# Mutating a nanobody against a cyanobacterial DUF2996 protein

The target is a DUF2996 domain-containing protein from Cyanobacteriota.

Target sequence: MSETPETAAKRPVKEKAPALEDLPFAEFVGQHFVPKLGTALQEAGATDAVVELQDLAVQGRWGSYRFAVYFAKPELNAQKAFACGPRDRTLGTLEPFLIDERKITLDLLVFGVVQRLNAQKWLTIN

Starting nanobody: QVQLQESGGGLVQPGGSLRLSCAASGRTSSNHVDSWFRQAPGKEREFVAVANLNVGSVFYADSVQGRFTVSRDDAKNTVYLQMNSLKPEDTAVYYCAIRDFPLDRLPYLYWGQGTQVTVSS

This is the structural model for those sequences.
Amino acid sequence: MSETPETAAKRPVKEKAPALEDLPFAEFVGQHFVPKLGTALQEAGATDAVVELQDLAVQGRWGSYRFAVYFAKPELNAQKAFACGPRDRTLGTLEPFLIDERKITLDLLVFGVVQRLNAQKWLTIN
Amino acid sequence: QVQLQESGGGLVQPGGSLRLSCAASGRTSSNHVDSWFRQAPGKEREFVAVANLNVGSVFYADSVQGRFTVSRDDAKNTVYLQMNSLKPEDTAVYYCAIRDFPLDRLPYLYWGQGTQVTVSS
Repeated sequence: MSETPETAAKRPVKEKAPALEDLPFAEFVGQHFVPKLGTALQEAGATDAVVELQDLAVQGRWGSYRFAVYFAKPELNAQKAFACGPRDRTLGTLEPFLIDERKITLDLLVFGVVQRLNAQKWLTIN
Repeated sequence: QVQLQESGGGLVQPGGSLRLSCAASGRTSSNHVDSWFRQAPGKEREFVAVANLNVGSVFYADSVQGRFTVSRDDAKNTVYLQMNSLKPEDTAVYYCAIRDFPLDRLPYLYWGQGTQVTVSS
């Protein structure tokens, strides 16, 4: 007669769920930034907005307009550039985006894009 | 369909210079952005420069700002990356890319084949 050897259970190692901003870049941007930005644009009057990630660029279009956010690396804190313009023409000047920000969060990214587009008066937000 | 061919890579000493070329064949829309990317061994791909040369605007990665310059020869349909003051950390495979923004469909990204740049004593 022999008993099955008991595999000693070690105390569970606590695993913290990563903060959204700690996710891998493609996962954070694709699952959180893109959808939240799309929703924010739609609430701002761009009801047909389409937003996508393609490589290191988050690109969007709606109505007669479009924009792009370029990340230098697949990291939220990487250098970023912003460009926007009418959809029927070339994009405008590439401008630094979120420069001097110490912590990049989902809300800051979304707000930053919406604020840049609102400054162009292409959104209906007051 | 656009096809891209890089050239001009090679071995160079630290402090040296190299000019990469990206010849494009085929037609893009009039609305595109030219880019250079690089990938070092064991690292993820990163952009080096994003250029909207139709309006004279180029955004460089901080690591190359002031050392690298993007330009274009429209007659040859060729984009250049002039690399000066090269450092060992610039060692990578360099890719050119065109992000095309056609009016009737989503943007599309075309890639070159890559050219090796090695900066070593």

Every structure and binding outcome here is predicted, not measured.

## CDR2 and CDR3 on the target's loops and strands

Round 1 mutates binder serine 57 to tyrosine (numbering is sequential along each chain). This CDR2 serine rests against target Thr93 and hydrogen-bonds to the Leu94 backbone. Following the mutation, the complex is predicted to be far less stable, so serine stays. No reliable binding pose emerges; probably the ring cannot fit where a small hydroxyl reaches the target's main chain.

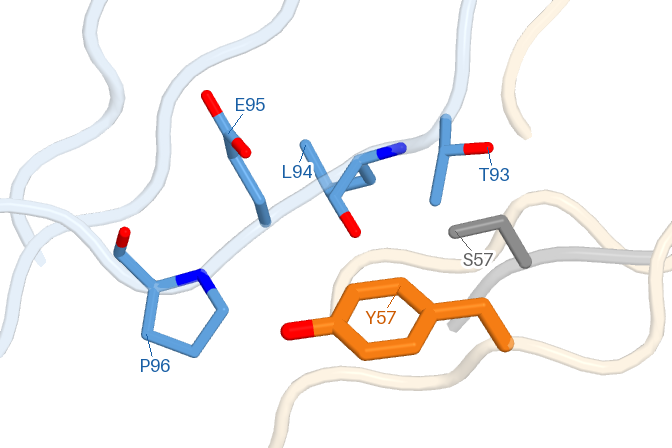
Serine 57 to tyrosine beside target Thr93 and Leu94, with the old side chain gray, the new one orange and target residues blue. Throughout, dashed lines are the polar contacts of just the one model drawn; some don't hold up in repeat predictions, and the text doesn't count them.

Round 2 changes CDR3 proline 107 to glycine. The proline lies against target Gln59, its backbone bonded to target Gln54. The variant's predicted affinity is far higher, making it the running best. The glycine backbone bonds to target Gln59, while binder Pro102 gains a backbone bond to target Arg66 and binder Leu106 settles onto target Gln59 and Gly60. Removing the ring frees a backbone NH and likely lets the loop fit more closely.

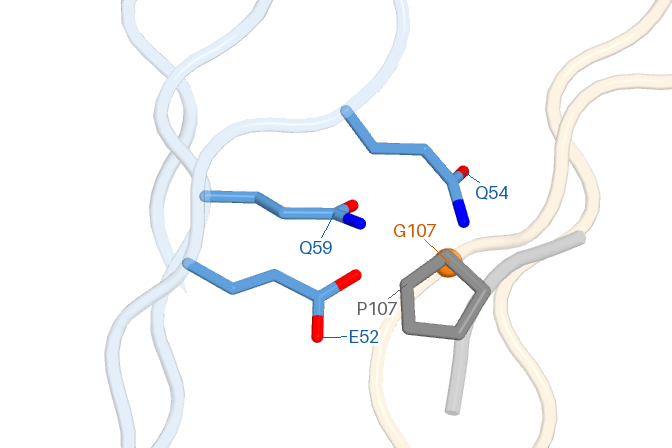
Proline 107 to glycine, with target Glu52, Gln54 and Gln59.

Round 3 takes CDR3 arginine 99 to leucine. The arginine hydrogen-bonds to target Gln54 and to the backbones of Gln54 and Asp55. Benchmarked against the running best, the variant ranks lower for predicted binding and is dropped. Leucine meets target Gln59 and Tyr70, but binder Asn31 and Pro102 also lose hydrogen bonds. Nonpolar contact apparently cannot replace the arginine's polar network.

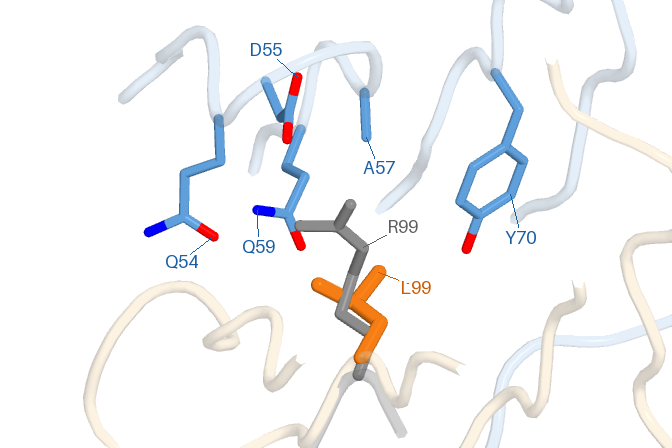
Arginine 99 to leucine among target Gln54, Asp55, Gln59 and Tyr70.

Round 4 mutates CDR2 asparagine 54, which only grazes target Thr90, to threonine. For modelled binding this is inconsequential, and asparagine remains. Threonine sits more fully against Thr90, perhaps offsetting a lost bond between binder Asn52 and target Gly92.

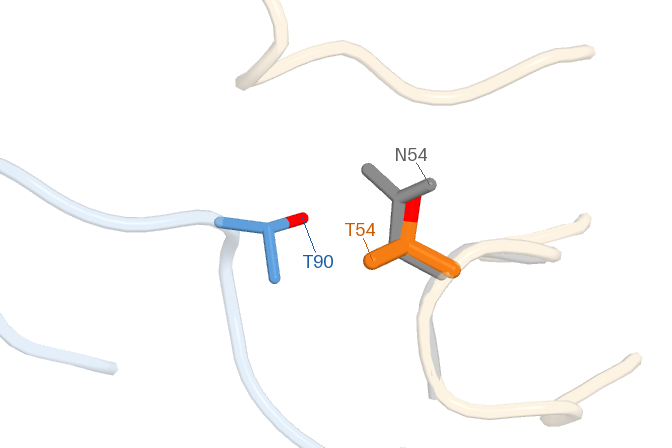
Asparagine 54 to threonine next to target Thr90.

## Along the CDR3 loop

Round 5 changes binder leucine 106 to proline. The leucine lies across target Val50, Glu52, Gln59, Gly60 and Arg61. The proline sequence is predicted to bind more loosely and is set aside. Proline merely brushes Glu52 and Arg61, and despite some new contacts nearby, the backbone bonds gained in round 2 disappear. It is probably too short to cover these strands and too rigid to preserve the loop's shape.

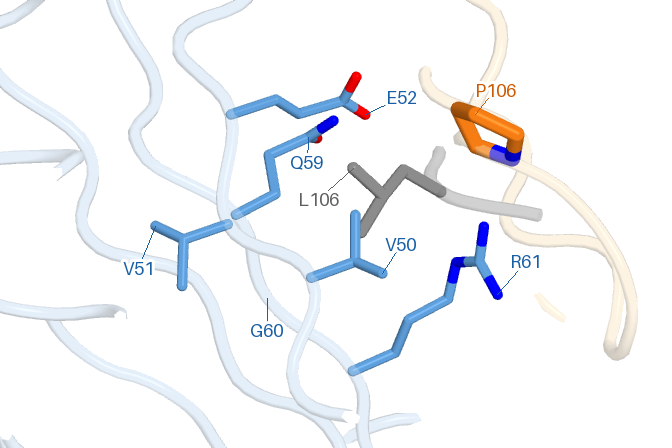
Leucine 106 to proline over target Val50, Glu52 and Gln59 to Arg61.

Round 6 takes binder leucine 109 to glutamine. The leucine contacts target Asp55 and bonds through its backbone to target Gln54. With this mutation the modelled complex is more stable, and it becomes the running best. Glutamine keeps the same contacts, while binder Arg99 loses its bond to Asp55, so the contacts do not explain the gain.

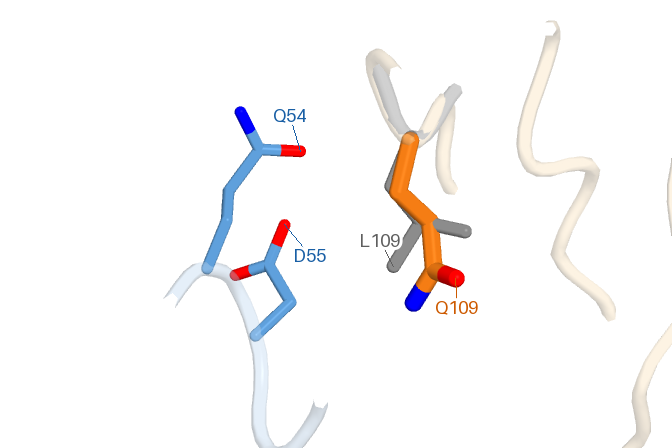
Leucine 109 to glutamine beside target Gln54 and Asp55.

Round 7 mutates binder glycine 107 to serine. By now the glycine backbone bonds to both target Gln54 and Gln59. Predicted affinity is far lower than for the running best, so glycine stays. Serine bonds only to Gln59, and binder Gln109 also lets go of target Gln54. Since proline and serine both fare much worse, this turn likely needs glycine's flexibility or its lack of a side chain.

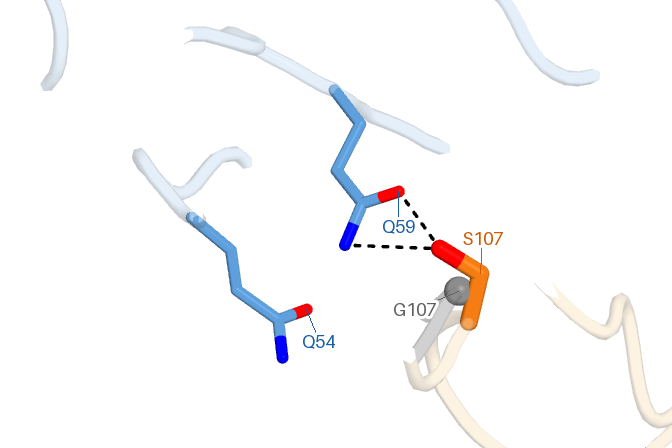
Glycine 107 to serine, with target Gln54 and Gln59.

Round 8 changes binder leucine 103 to glutamate. The leucine touches target Asp88, and its backbone bonds to target Arg87. Against the running best, the variant ranks about equally for computed binding and is not kept. Glutamate retains both contacts and also leans on Arg87. Any attraction to that arginine may be cancelled by the neighboring aspartate.

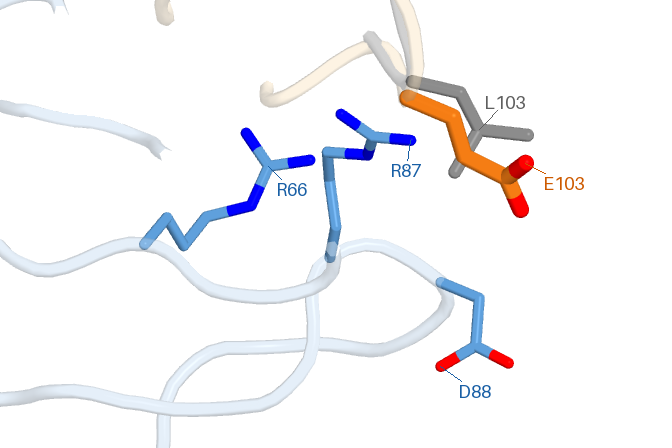
Leucine 103 to glutamate near target Arg66, Arg87 and Asp88.

## Around target Tyr70 and the Thr90 loop

Round 9 pairs two binder mutations, asparagine 54 to lysine and phenylalanine 101 to tyrosine. The asparagine skims target Thr90, while the CDR3 phenylalanine rests on target Arg66 and Leu91. For predicted binding the pair makes little difference, and neither is carried forward. Lysine contacts Thr90, and tyrosine keeps the ring's contacts while bonding to target Tyr70. Losses elsewhere, including binder Gln109's bond to target Gln54, may balance these gains.

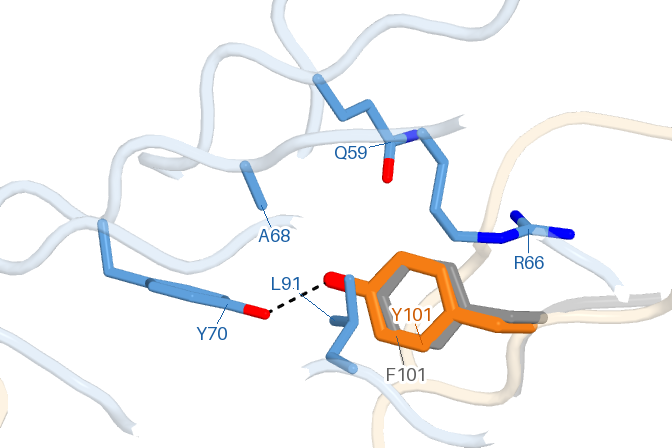
Phenylalanine 101 to tyrosine among target Arg66, Tyr70 and Leu91.

Round 10 takes CDR2 asparagine 52 to glutamate. The asparagine hydrogen-bonds to the backbones of target Leu91 and Gly92. The new sequence is expected to bind about as tightly, and asparagine stays. Glutamate trades those bonds for contact with target Thr90 and Leu94, suggesting that a moderately sized side chain can compensate for them.

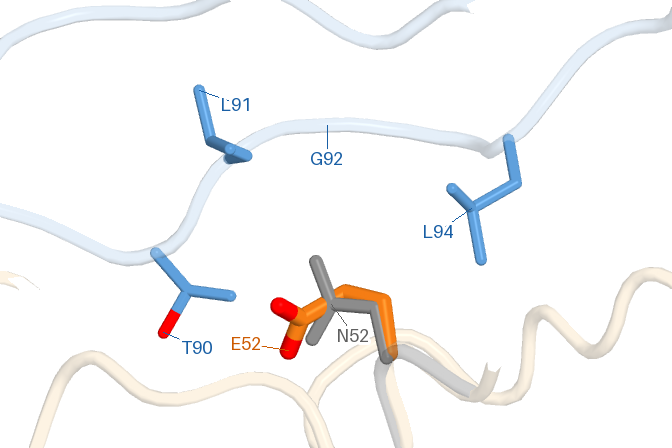
Asparagine 52 to glutamate beside target Thr90, Leu91, Gly92 and Leu94.

Round 11 combines phenylalanine 59 to tryptophan in CDR2 with tyrosine 108 to phenylalanine in CDR3. Binder Phe59 covers target Gln79, Lys80, Ala81, Glu95 and Pro96, whereas binder Tyr108 hardly reaches target Gln54. Following both mutations, the complex is predicted to be more stable and becomes the running best. Tryptophan keeps target Gln79 to Ala81 and exchanges the others for Tyr70, Ala72 and Leu94, although binder Glu46 loses its salt bridge to target Lys73. Binder Phe108 stays peripheral. The broader ring plausibly fills this partly hydrophobic patch better, but neither mutation is tested alone.

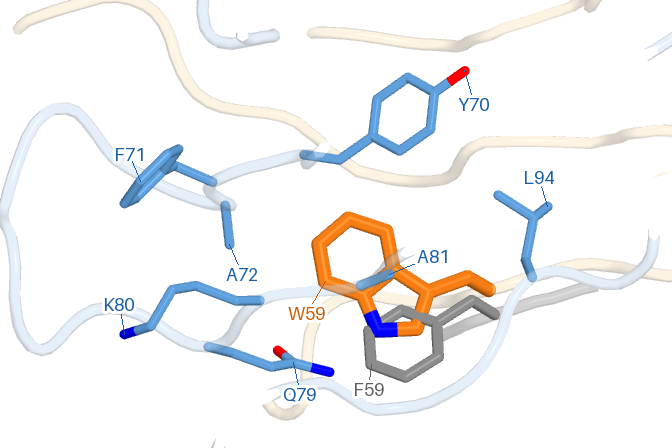
Phenylalanine 59 to tryptophan, with target Tyr70, Ala72, Gln79 to Ala81 and Leu94.

Round 12 mutates binder asparagine 52 to tryptophan. Here the asparagine bonds to target Thr90 as well as the Leu91 and Gly92 backbones. Computed affinity falls far below that of the running best, and the variant is discarded. It has no dependable pose. Given that glutamate is tolerated, bulk is a likelier cause than the lost hydrogen bonds.

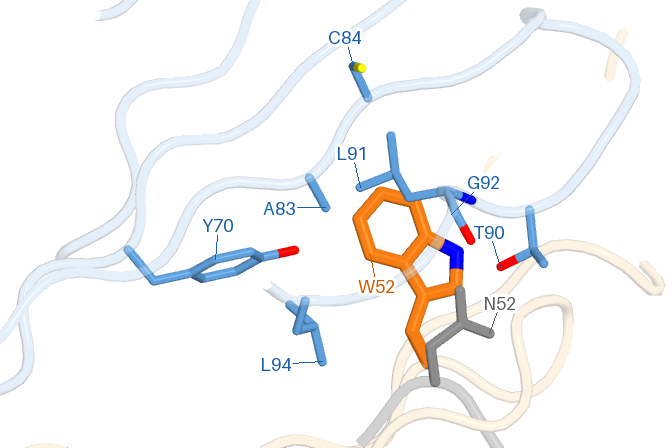
Asparagine 52 to tryptophan, laid onto the earlier design's pose, near target Tyr70, Thr90 to Gly92 and Leu94.

Round 13 changes valine 50 to isoleucine and alanine 51 to arginine, both in CDR2. The valine sits on target Tyr70 and Leu94, and the alanine just reaches Leu94. Compared with the running best, the variant ranks far lower for predicted binding, and both mutations are dropped. Isoleucine keeps valine's contacts, while arginine finds no lasting target partner. New contacts form elsewhere, but CDR1 Asn31 and His32 lose contacts with target Arg89 and Thr90. Added bulk may shift the loops, though either mutation could be responsible.

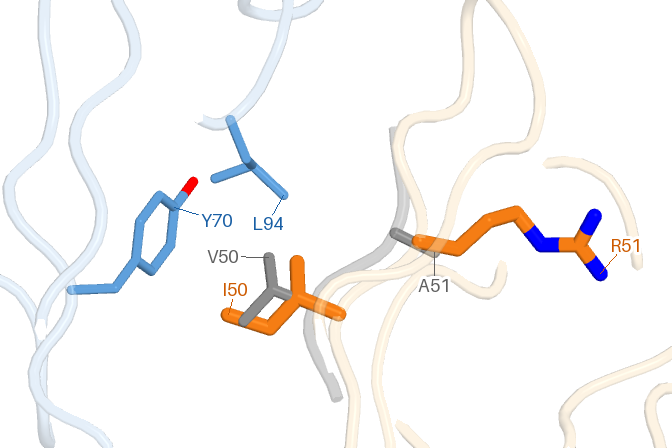
Valine 50 to isoleucine and alanine 51 to arginine, with target Tyr70 and Leu94.

## CDR3 beside target Asp55 and Asp88

Round 14 returns binder glutamine 109 to leucine. The glutamine now touches and hydrogen-bonds to target Asp55, with a backbone bond to target Gln54. For modelled binding the reversal is inconsequential, so glutamine remains. Leucine still touches Asp55 but makes neither bond. The advantage seen in round 6 may therefore depend on the surrounding sequence.

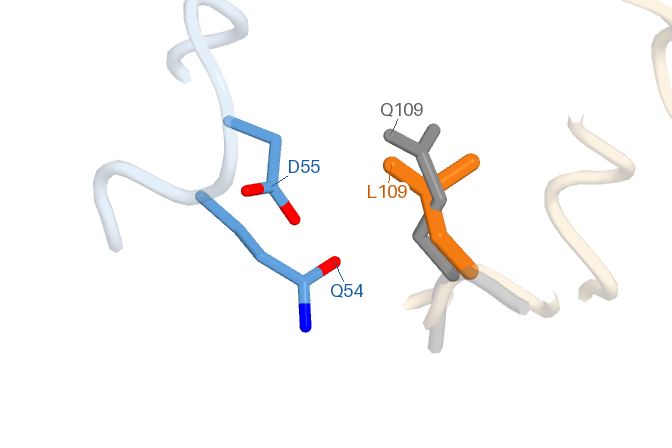
Glutamine 109 to leucine beside target Gln54 and Asp55.

Round 15 takes binder leucine 103, still touching target Asp88 and backbone-bonded to Arg87, to histidine. This sequence is predicted to bind with much the same tightness and is not adopted. Histidine makes only glancing contacts, but a new backbone bond from binder Arg105 to target Arg66 may compensate.

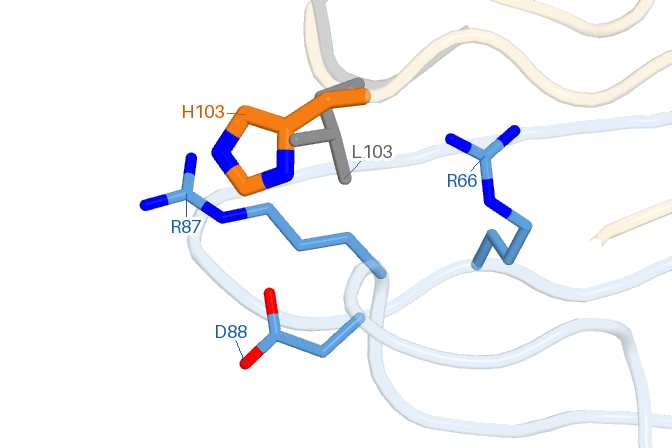
Leucine 103 to histidine near target Arg66, Arg87 and Asp88.

Round 16 changes binder leucine 103 to isoleucine, starting from those same contacts. The modelled complex is about equally stable, and leucine stays. Isoleucine keeps the backbone bond and leans on target Arg87 instead of Asp88, and the binder Arg105 bond appears again. Side-chain identity seems to matter little here.

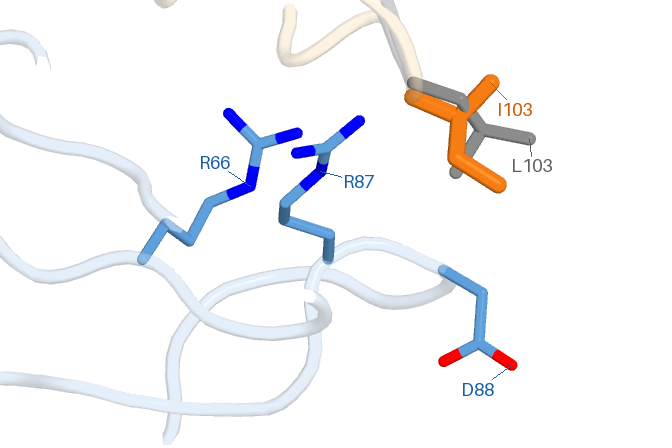
Leucine 103 to isoleucine, with target Arg66, Arg87 and Asp88.

## The whole interface

The best design overall carries phenylalanine 59 to tryptophan, proline 107 to glycine, tyrosine 108 to phenylalanine and leucine 109 to glutamine. It is predicted to bind far better than the start, with a confidently modelled interface.

Final sequence: QVQLQESGGGLVQPGGSLRLSCAASGRTSSNHVDSWFRQAPGKEREFVAVANLNVGSVWYADSVQGRFTVSRDDAKNTVYLQMNSLKPEDTAVYYCAIRDFPLDRLGFQYWGQGTQVTVSS

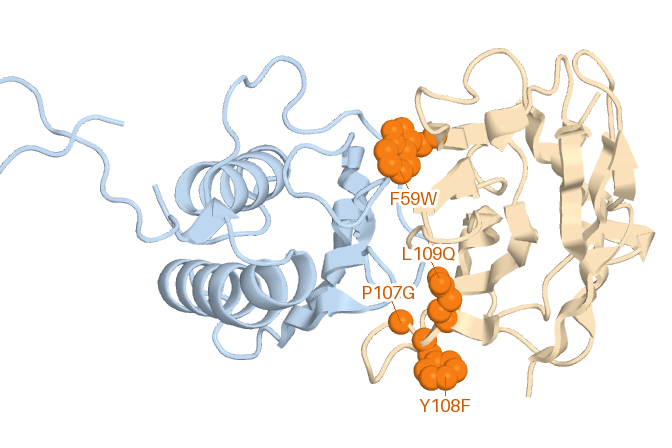
The final complex, with the target pale blue, the binder pale orange and side chains that differ from the start as orange spheres.

The predictions favor a CDR3 that lies closely along the target strands bearing Gln54 and Gln59. On the binder, that means glycine at 107, a hydrophobic side chain with leucine's reach at 106, and a long hydrogen-bond donor such as arginine at 99. Glutamine at 109 helps in one background and is neutral in another.

In CDR2 they favor a small polar residue at 57, moderate size at 52, and a large aromatic at 59, with tryptophan tested only alongside Phe108. Binder framework residues Phe47, Tyr60 and Asp62 also engage the target around Ala72 and Gln79, though their importance is untested.

Binder positions 54 and 103 accept the replacements tried without predicted gain. The changes to avoid are big rings at 52 or 57, leucine at 99, proline at 106, proline or serine at 107, and Ile50 combined with Arg51.